Target, an acyl carrier protein from Rhodobacterales (possibly one domain of it): MSSIATITTSIAKVRSDLDPEWLEPDTRMRADLGLTSIDLLNVLALVTQSIGKKIMYEPLLLPEGKPRAELTIGELAAFVDDNLDAAEPDVVAM
Starting binder, a nanobody of 113 residues: QVQLQESGGGLVQAGGSLRLSCAASGNILGIEPMGWYRQAPGKEREFVAAIFTGGFTRYADSVKGRFTISRDNAKNTVYLQMNSLKPEDTAVYYCASGNKKYWGQGTQVTVSS

Acyl carrier proteins ferry growing acyl chains during fatty acid synthesis. The site considered here combines a loop, Arg15 to Asp19, with Trp22 and the stretch from Arg30 to Gly34. Trp22 offers a broad aromatic surface, Leu18 and Leu33 add greasy patches, and Asp17, Asp19 and Asp32 bring negative charge. Binder residues are numbered sequentially along the chain shown.

In the starting model, the binder's Pro33 (CDR1), Phe47 (framework), Ala50 and Phe52 (both CDR2) all lie against the target's Trp22. Tyr37 hydrogen-bonds to Asp19 and Trp22. Arg58 (CDR2) forms salt bridges with Glu24 and Asp26, Lys100 (CDR3) forms one with Asp19, and Gly98 (CDR3) pairs backbone to backbone with Asp19. Glu32 (CDR1) sits near Asp17, negative beside negative.

Every structure here is computed, and every change in binding is a prediction, not a measurement. Each round alters the reference, meaning the best design so far.

Round 1 made three swaps: Ala50Tyr and Phe56Lys in CDR2, and Gly98His in CDR3. By the model, the variant is far less likely to bind, so the reference stayed. Ala50 had rested on Trp22, Phe56 on Asp32, and Gly98 had held its backbone bond to Asp19. None of the three replacements could be placed with confidence. Tyrosine's bulk in alanine's place may have been one problem, but the round cannot separate the swaps.

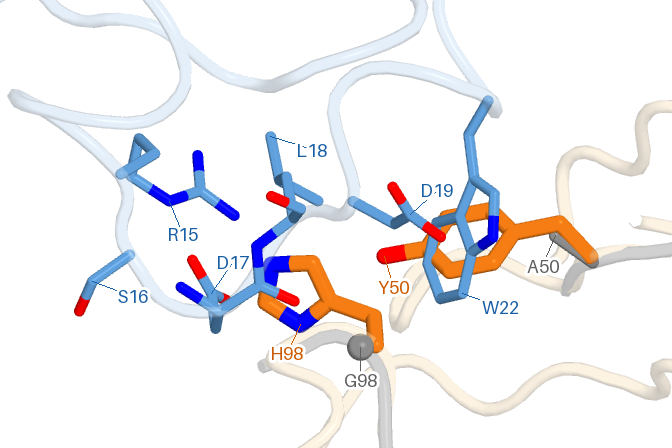
Gly98His and Ala50Tyr laid onto the earlier design's pose, near Asp17, Asp19 and Trp22 of the target; the old side chains are gray, the new ones orange and the target's residues blue. Each close-up shows one of several predicted models, with close polar atoms joined by dashes; only those that persist from model to model count as bonds in the text.

Round 2 combined Pro33Arg and Met34Thr in CDR1 with Gly98Ile in CDR3. The predicted effect is strongly negative, and the swaps were dropped. Pro33 had been in contact with Asp17, Leu18 and Trp22, while Met34 only grazed Trp22. Arginine might have been expected to like Asp17, yet the model found no dependable placement for it or its companions. The old contacts don't show which swap did the harm.

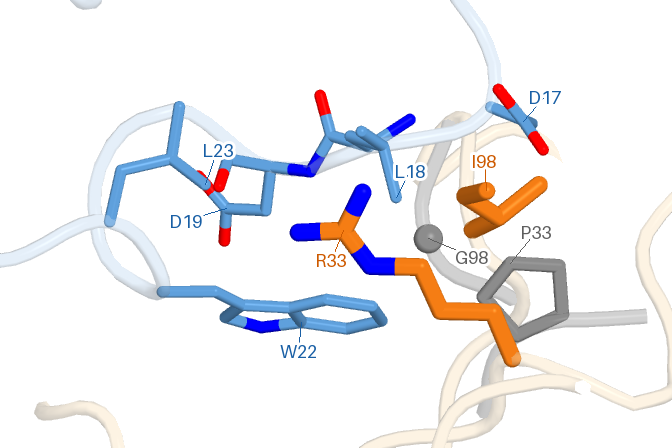
Pro33Arg and Gly98Ile laid onto the earlier design's pose, with Asp17, Leu18, Asp19 and Trp22 of the target.

Round 3 tried Pro33Met, Arg58Lys and Gly98Ser. The set is computed to be highly unfavorable, and the reference was unchanged. At stake were Pro33's contacts with the loop and Trp22, Gly98's backbone bond, and Arg58's network: salt bridges to Glu24 and Asp26 plus a hydrogen bond to Thr27. Lysine keeps the positive charge but has fewer groups for hydrogen bonding, which may have weakened that network. With no trustworthy pose, this remains a guess.

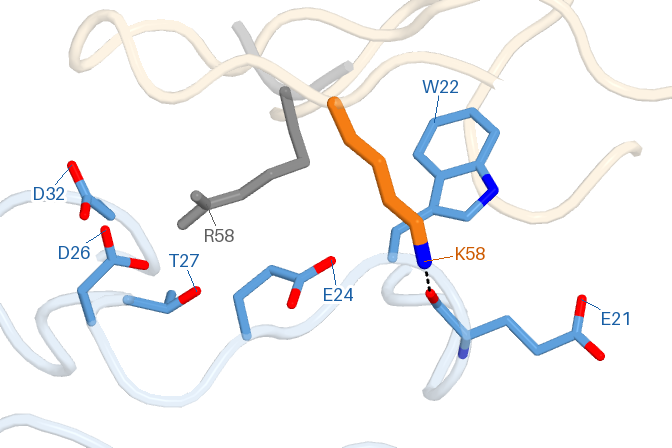
Arg58Lys, with Glu24, Asp26 and Thr27 of the target among the residues drawn.

Round 4 brought Gly54Asn and Phe56Leu in CDR2 together with Gly98Asp in CDR3. This variant is much less likely to bind, by the model, and was set aside. Gly54 had no lasting contact with the target, but Phe56 covered Asp32 and Gly98 was bonded to Asp19. An aspartate placed near Asp17 and Asp19 could meet charge repulsion, a possible factor here. The new residues' positions were too uncertain to test the idea.

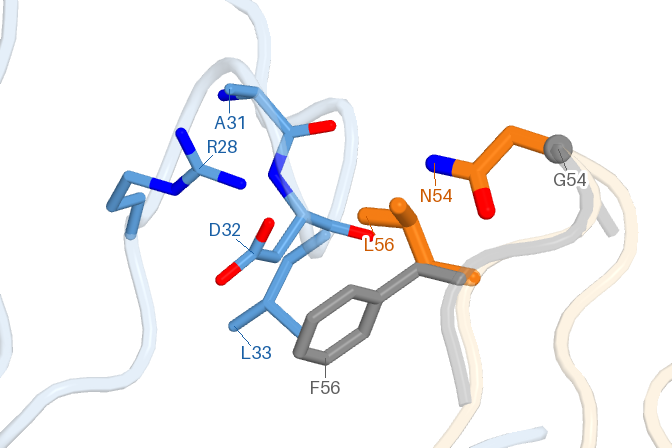
Phe56Leu and Gly54Asn laid onto the earlier design's pose, near Ala31, Asp32 and Leu33 of the target.

Round 5 made two swaps, Glu32Gln in CDR1 and Phe52Ile in CDR2. The pair is computed to be favorable, and both were carried into a new reference. Gln32 made no lasting contact, but it removed the negative charge beside Asp17, a plausible source of relief. Ile52 stayed against Leu18 and Trp22 while giving up Phe52's contact with Leu33. Arg58 also moved onto Trp22 and hydrogen-bonded to its backbone. Which swap mattered more is unknown.

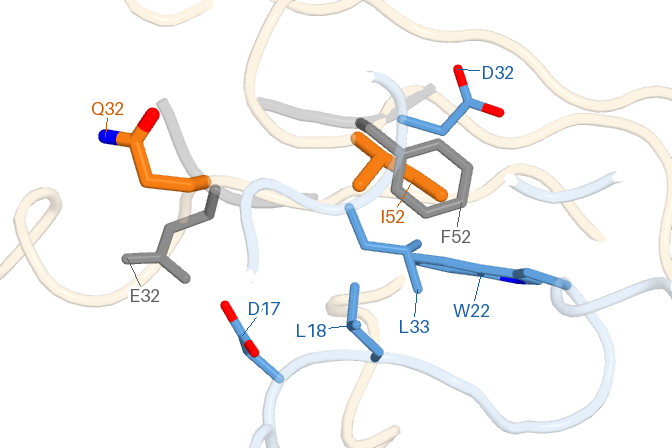
Phe52Ile and Glu32Gln, with Asp17, Leu18, Trp22 and Leu33 of the target.

Round 6 put in Gly35Glu from CDR1, Ile52Arg from CDR2 and Asn99Thr from CDR3. The predicted effect is negative, and large; nothing was kept. Ile52 had been lying on Leu18 and Trp22, whereas Gly35 merely brushed Trp22 and Asn99 brushed Ser16 and Asp17. Swapping isoleucine for a charged arginine probably suits that greasy surface poorly. Still, the model could not settle the new interface, and the other two swaps may share the blame.

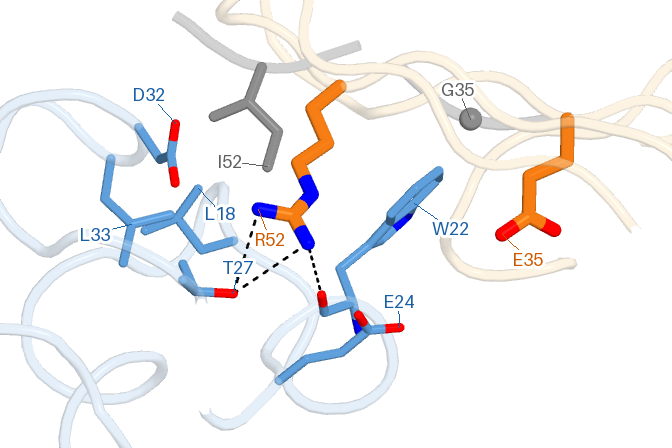
Ile52Arg and Gly35Glu, with Leu18, Trp22 and Leu33 of the target among the residues drawn.

Round 7 joined Leu29Ser and Pro33Ser in CDR1 to Thr53Asp in CDR2. By the model, the result is neutral: about as likely to bind as the reference, which therefore stayed. Position 29 touched nothing steadily before or after. Ser33 kept Asp17 and Trp22, lost Leu18 and gained a hydrogen bond to Asp17. Thr53 had skimmed Asp32, and Asp53 lost even that, perhaps because the two negative charges repel. The contacts show a trade without proving that it balanced.

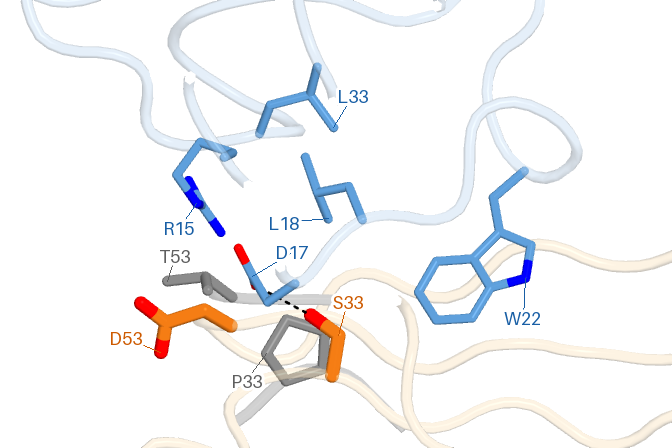
Pro33Ser and Thr53Asp, with Asp17, Leu18, Trp22 and Leu33 of the target.

Round 8 tested Thr53Tyr, Arg58Lys and Gly98Phe. It is computed to be strongly unfavorable, leaving the reference in place. Arg58 was by now a busy residue, lying on Trp22 and Glu24, bridging to Glu24 and Asp26, and hydrogen-bonding to Thr27 and the backbone of Trp22. Gly98 still had its backbone bond to Asp19. Two bulky aromatics replacing small residues may have crowded the interface, though no reliable pose emerged to show it.

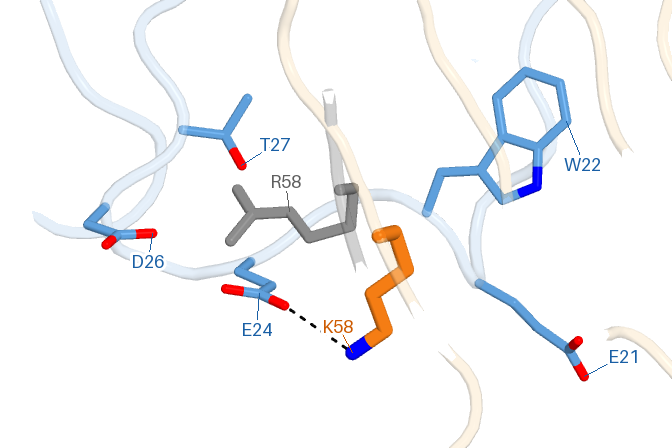
Arg58Lys, with Trp22, Glu24, Asp26 and Thr27 of the target.

Round 9 paired Met34Trp in CDR1 with Arg58Lys in CDR2. Again the variant is far less likely to bind, by the model, and the reference held. Met34 had made only slight contact with Trp22, while Arg58 had the full network just described. Tryptophan is much larger than methionine and may not have fitted. Lysine had now appeared in three strongly negative rounds, but never alone, so its own effect stays open.

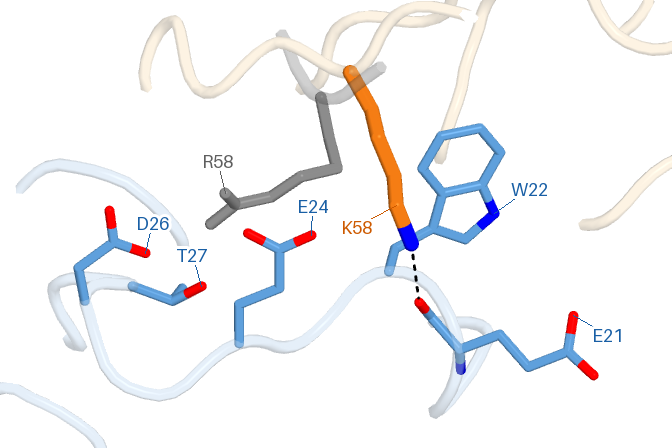
Arg58Lys beside Trp22, Glu24, Asp26 and Thr27 of the target.

Round 10 brought in Leu29Ser, Pro33Val and Thr53His. The predicted effect is positive, and all three entered the reference. Val33 kept Asp17 and Trp22 but not Leu18. The larger change was at 53, where histidine reached Ala31, Asp32, Leu33 and Gly34, with a backbone-to-backbone hydrogen bond to Asp32. Its larger side chain likely helped it cover that stretch. Gln32 gained a hydrogen bond to Arg15 and Asn99 settled on Asp17, while Tyr37 lost both its hydrogen bonds and Arg58 its bridge to Asp26. Ser29 touched nothing steadily.

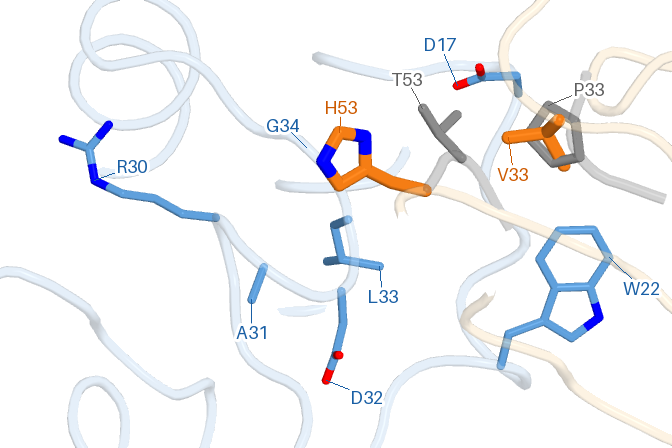
Pro33Val and Thr53His, with Asp17, Trp22, Asp32 and Leu33 of the target among the residues drawn.

Round 11 changed three CDR2 residues at once: Ile52Met, His53Lys and Phe56Tyr. The combination is computed to be very unfavorable, and the reference was retained. Ile52 had been touching Leu18, Trp22 and Leu33, His53 the stretch from Ala31 to Gly34, and Phe56 both Thr27 and Asp32. Disturbing three neighboring contacts together may simply have been too much. The model gave no firm position for any replacement, so none can be singled out.

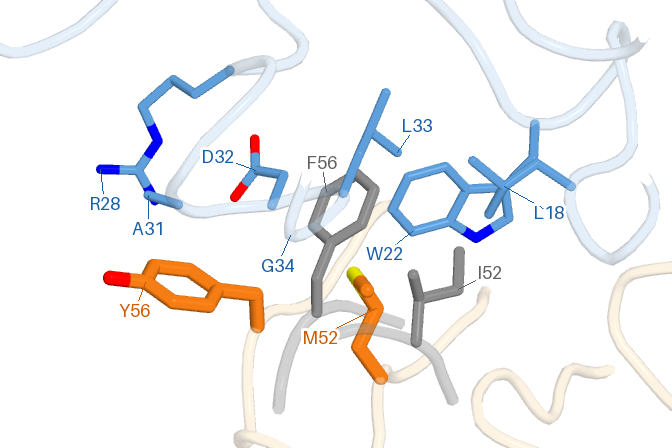
Ile52Met and Phe56Tyr, with Leu18, Trp22, Asp32 and Leu33 of the target among the residues drawn.

Round 12 consisted of Ile28Ser in CDR1, Ala50Val in CDR2 and Gly98Asp in CDR3. This design is less likely to bind, by the model, and was not adopted. Val50 kept to Trp22, and position 28 had no steady contact either way. Gly98 had by then only grazed Ser16 and Asp17; Asp98 put a negative charge near Asp17, a possible cost. Gln32 lost its bond to Arg15, even as Arg58 regained Asp26 and Asn99 reached Asp19 and Trp22.

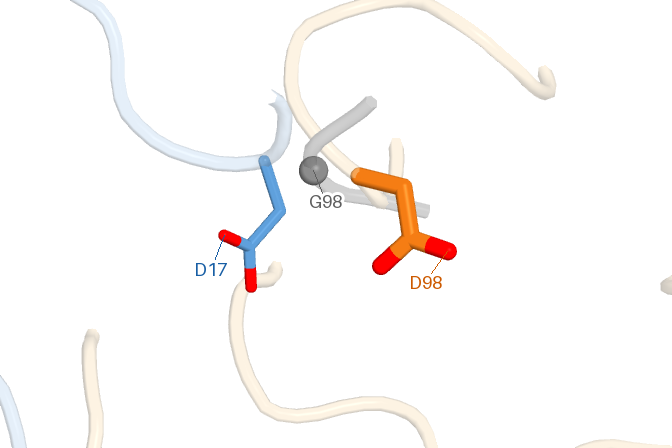
Gly98Asp beside Asp17 of the target.

Round 13 tried Gly54Asn, Arg58Leu and Asn99Leu. The predicted effect is heavily negative, and the reference remained. Arg58 had been on Trp22, hydrogen-bonding to its backbone and bridging to Glu24, while Asn99 lay on Asp17. Leucine cannot form a salt bridge, and at 99 it offers a greasy side chain to an acidic residue, so lost polarity is one possible explanation. No dependable pose was available to check it.

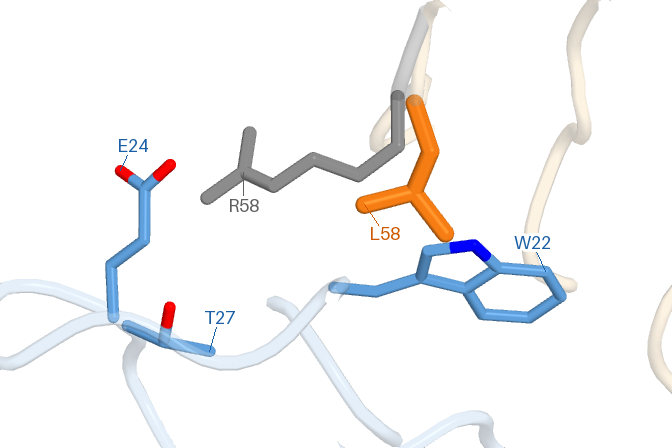
Arg58Leu laid onto the earlier design's pose, with Trp22, Glu24 and Thr27 of the target.

Round 14 made the swaps Ala50Val, Gly55Asp and Gly98Asp. It is computed to be favorable, and all three were carried forward. Val50 stayed on Trp22, Asp55 made no steady contact, and Asp98 rested against Asp17 despite their matching charges. Asn99 added Trp22, while Gln32 lost Arg15. Round 12 shared two of these swaps and went the other way, so the difference lies with Ile28Ser, Gly55Asp or both. The contacts do not explain it.

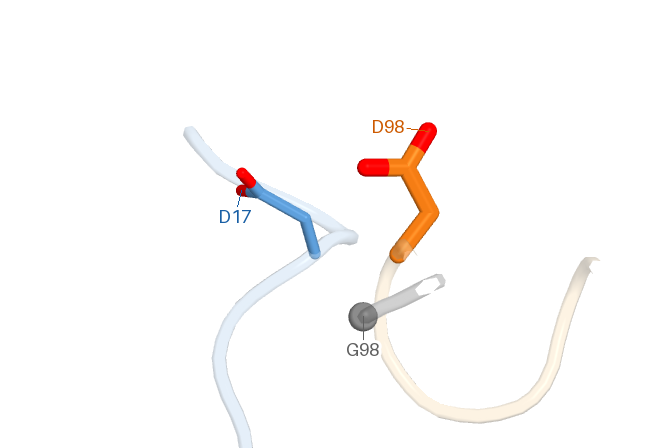
Gly98Asp, with Asp17 of the target.

Round 15 combined Ser29Phe in CDR1 with Gly54Glu and Arg58Val in CDR2. This version is more likely to bind, by the model, and became the reference. Neither Phe29 nor Glu54 made a lasting contact. Val58 gave up every salt bridge and hydrogen bond of Arg58, keeping only Trp22. A compact, nonpolar side chain may suit that aromatic surface well enough to repay the loss, but the gain could also come from the other swaps.

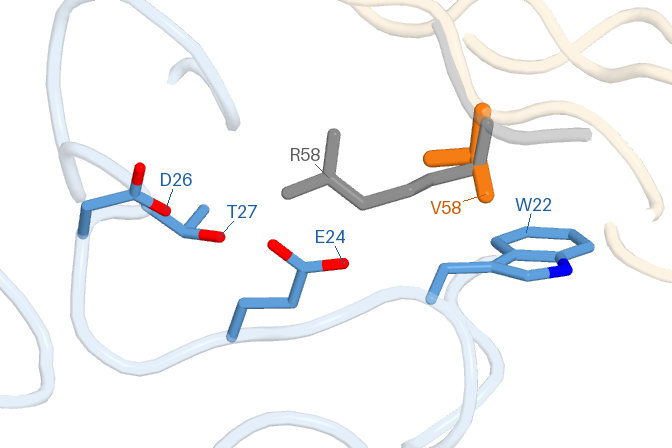
Arg58Val, with Trp22, Glu24, Asp26 and Thr27 of the target.

Round 16 paired Val33Gly in CDR1 with Asn99Thr in CDR3. The predicted effect is strongly negative, so the reference survived. Gly33 lost contact with Asp17 and Trp22, probably because glycine has no side chain to cover them. Thr99 held Asp17 but let go of Trp22. Ile52, itself unaltered, came away from Leu18, Trp22 and Leu33. A new salt bridge from Lys100 to Asp19 did not make up for this.

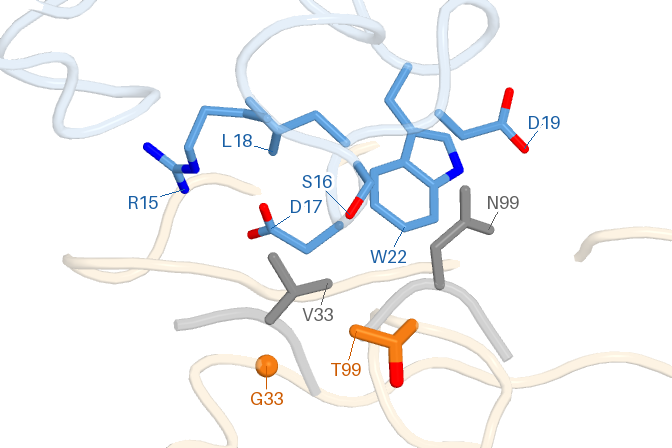
Asn99Thr and Val33Gly, with Asp17, Leu18 and Trp22 of the target among the residues drawn.

The overall best is therefore the design from round 15, predicted to be far more likely to bind than the start: QVQLQESGGGLVQAGGSLRLSCAASGNIFGIQVMGWYRQAPGKEREFVAVIIHEDFTVYADSVKGRFTISRDNAKNTVYLQMNSLKPEDTAVYYCASDNKKYWGQGTQVTVSS

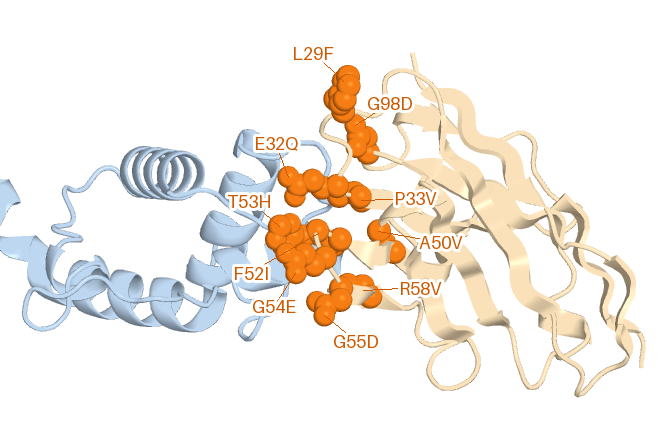
The whole final complex, with the target in pale blue, the binder in pale orange and the side chains that differ from the start as orange spheres.

What the predictions favor, above all, is good cover for the target's Trp22. In the final model Val33, Phe47, Val50, Ile52, Val58 and Asn99 all touch it. Positions 50 and 52 seem to want modest nonpolar side chains; tyrosine at 50, and arginine or methionine at 52, appeared only in strongly negative sets. At 33, valine did well and serine was neutral in company, while arginine, methionine and glycine all came with large losses. The predictions favor keeping a side chain there, but not a large one.

Around Asp32 and Leu33, histidine at 53 and phenylalanine at 56 are the favored pair. Lysine, leucine and tyrosine at 56 each failed, though always alongside other swaps. Asn99 is worth keeping for its contacts with Asp17 and Trp22, since threonine and leucine there fared badly in company.

Charge needs more caution. Replacing Glu32 near Asp17 came with a gain, and Gln32 can hydrogen-bond to Arg15, yet Asp98 also sits near Asp17 in the best design. Position 98 otherwise tolerated no replacement tried, and even aspartate had mixed results. At 58, valine is favored over the original arginine, while lysine and leucine appeared only in losing sets. Because nearly every swap traveled with others, these are leanings to test one at a time.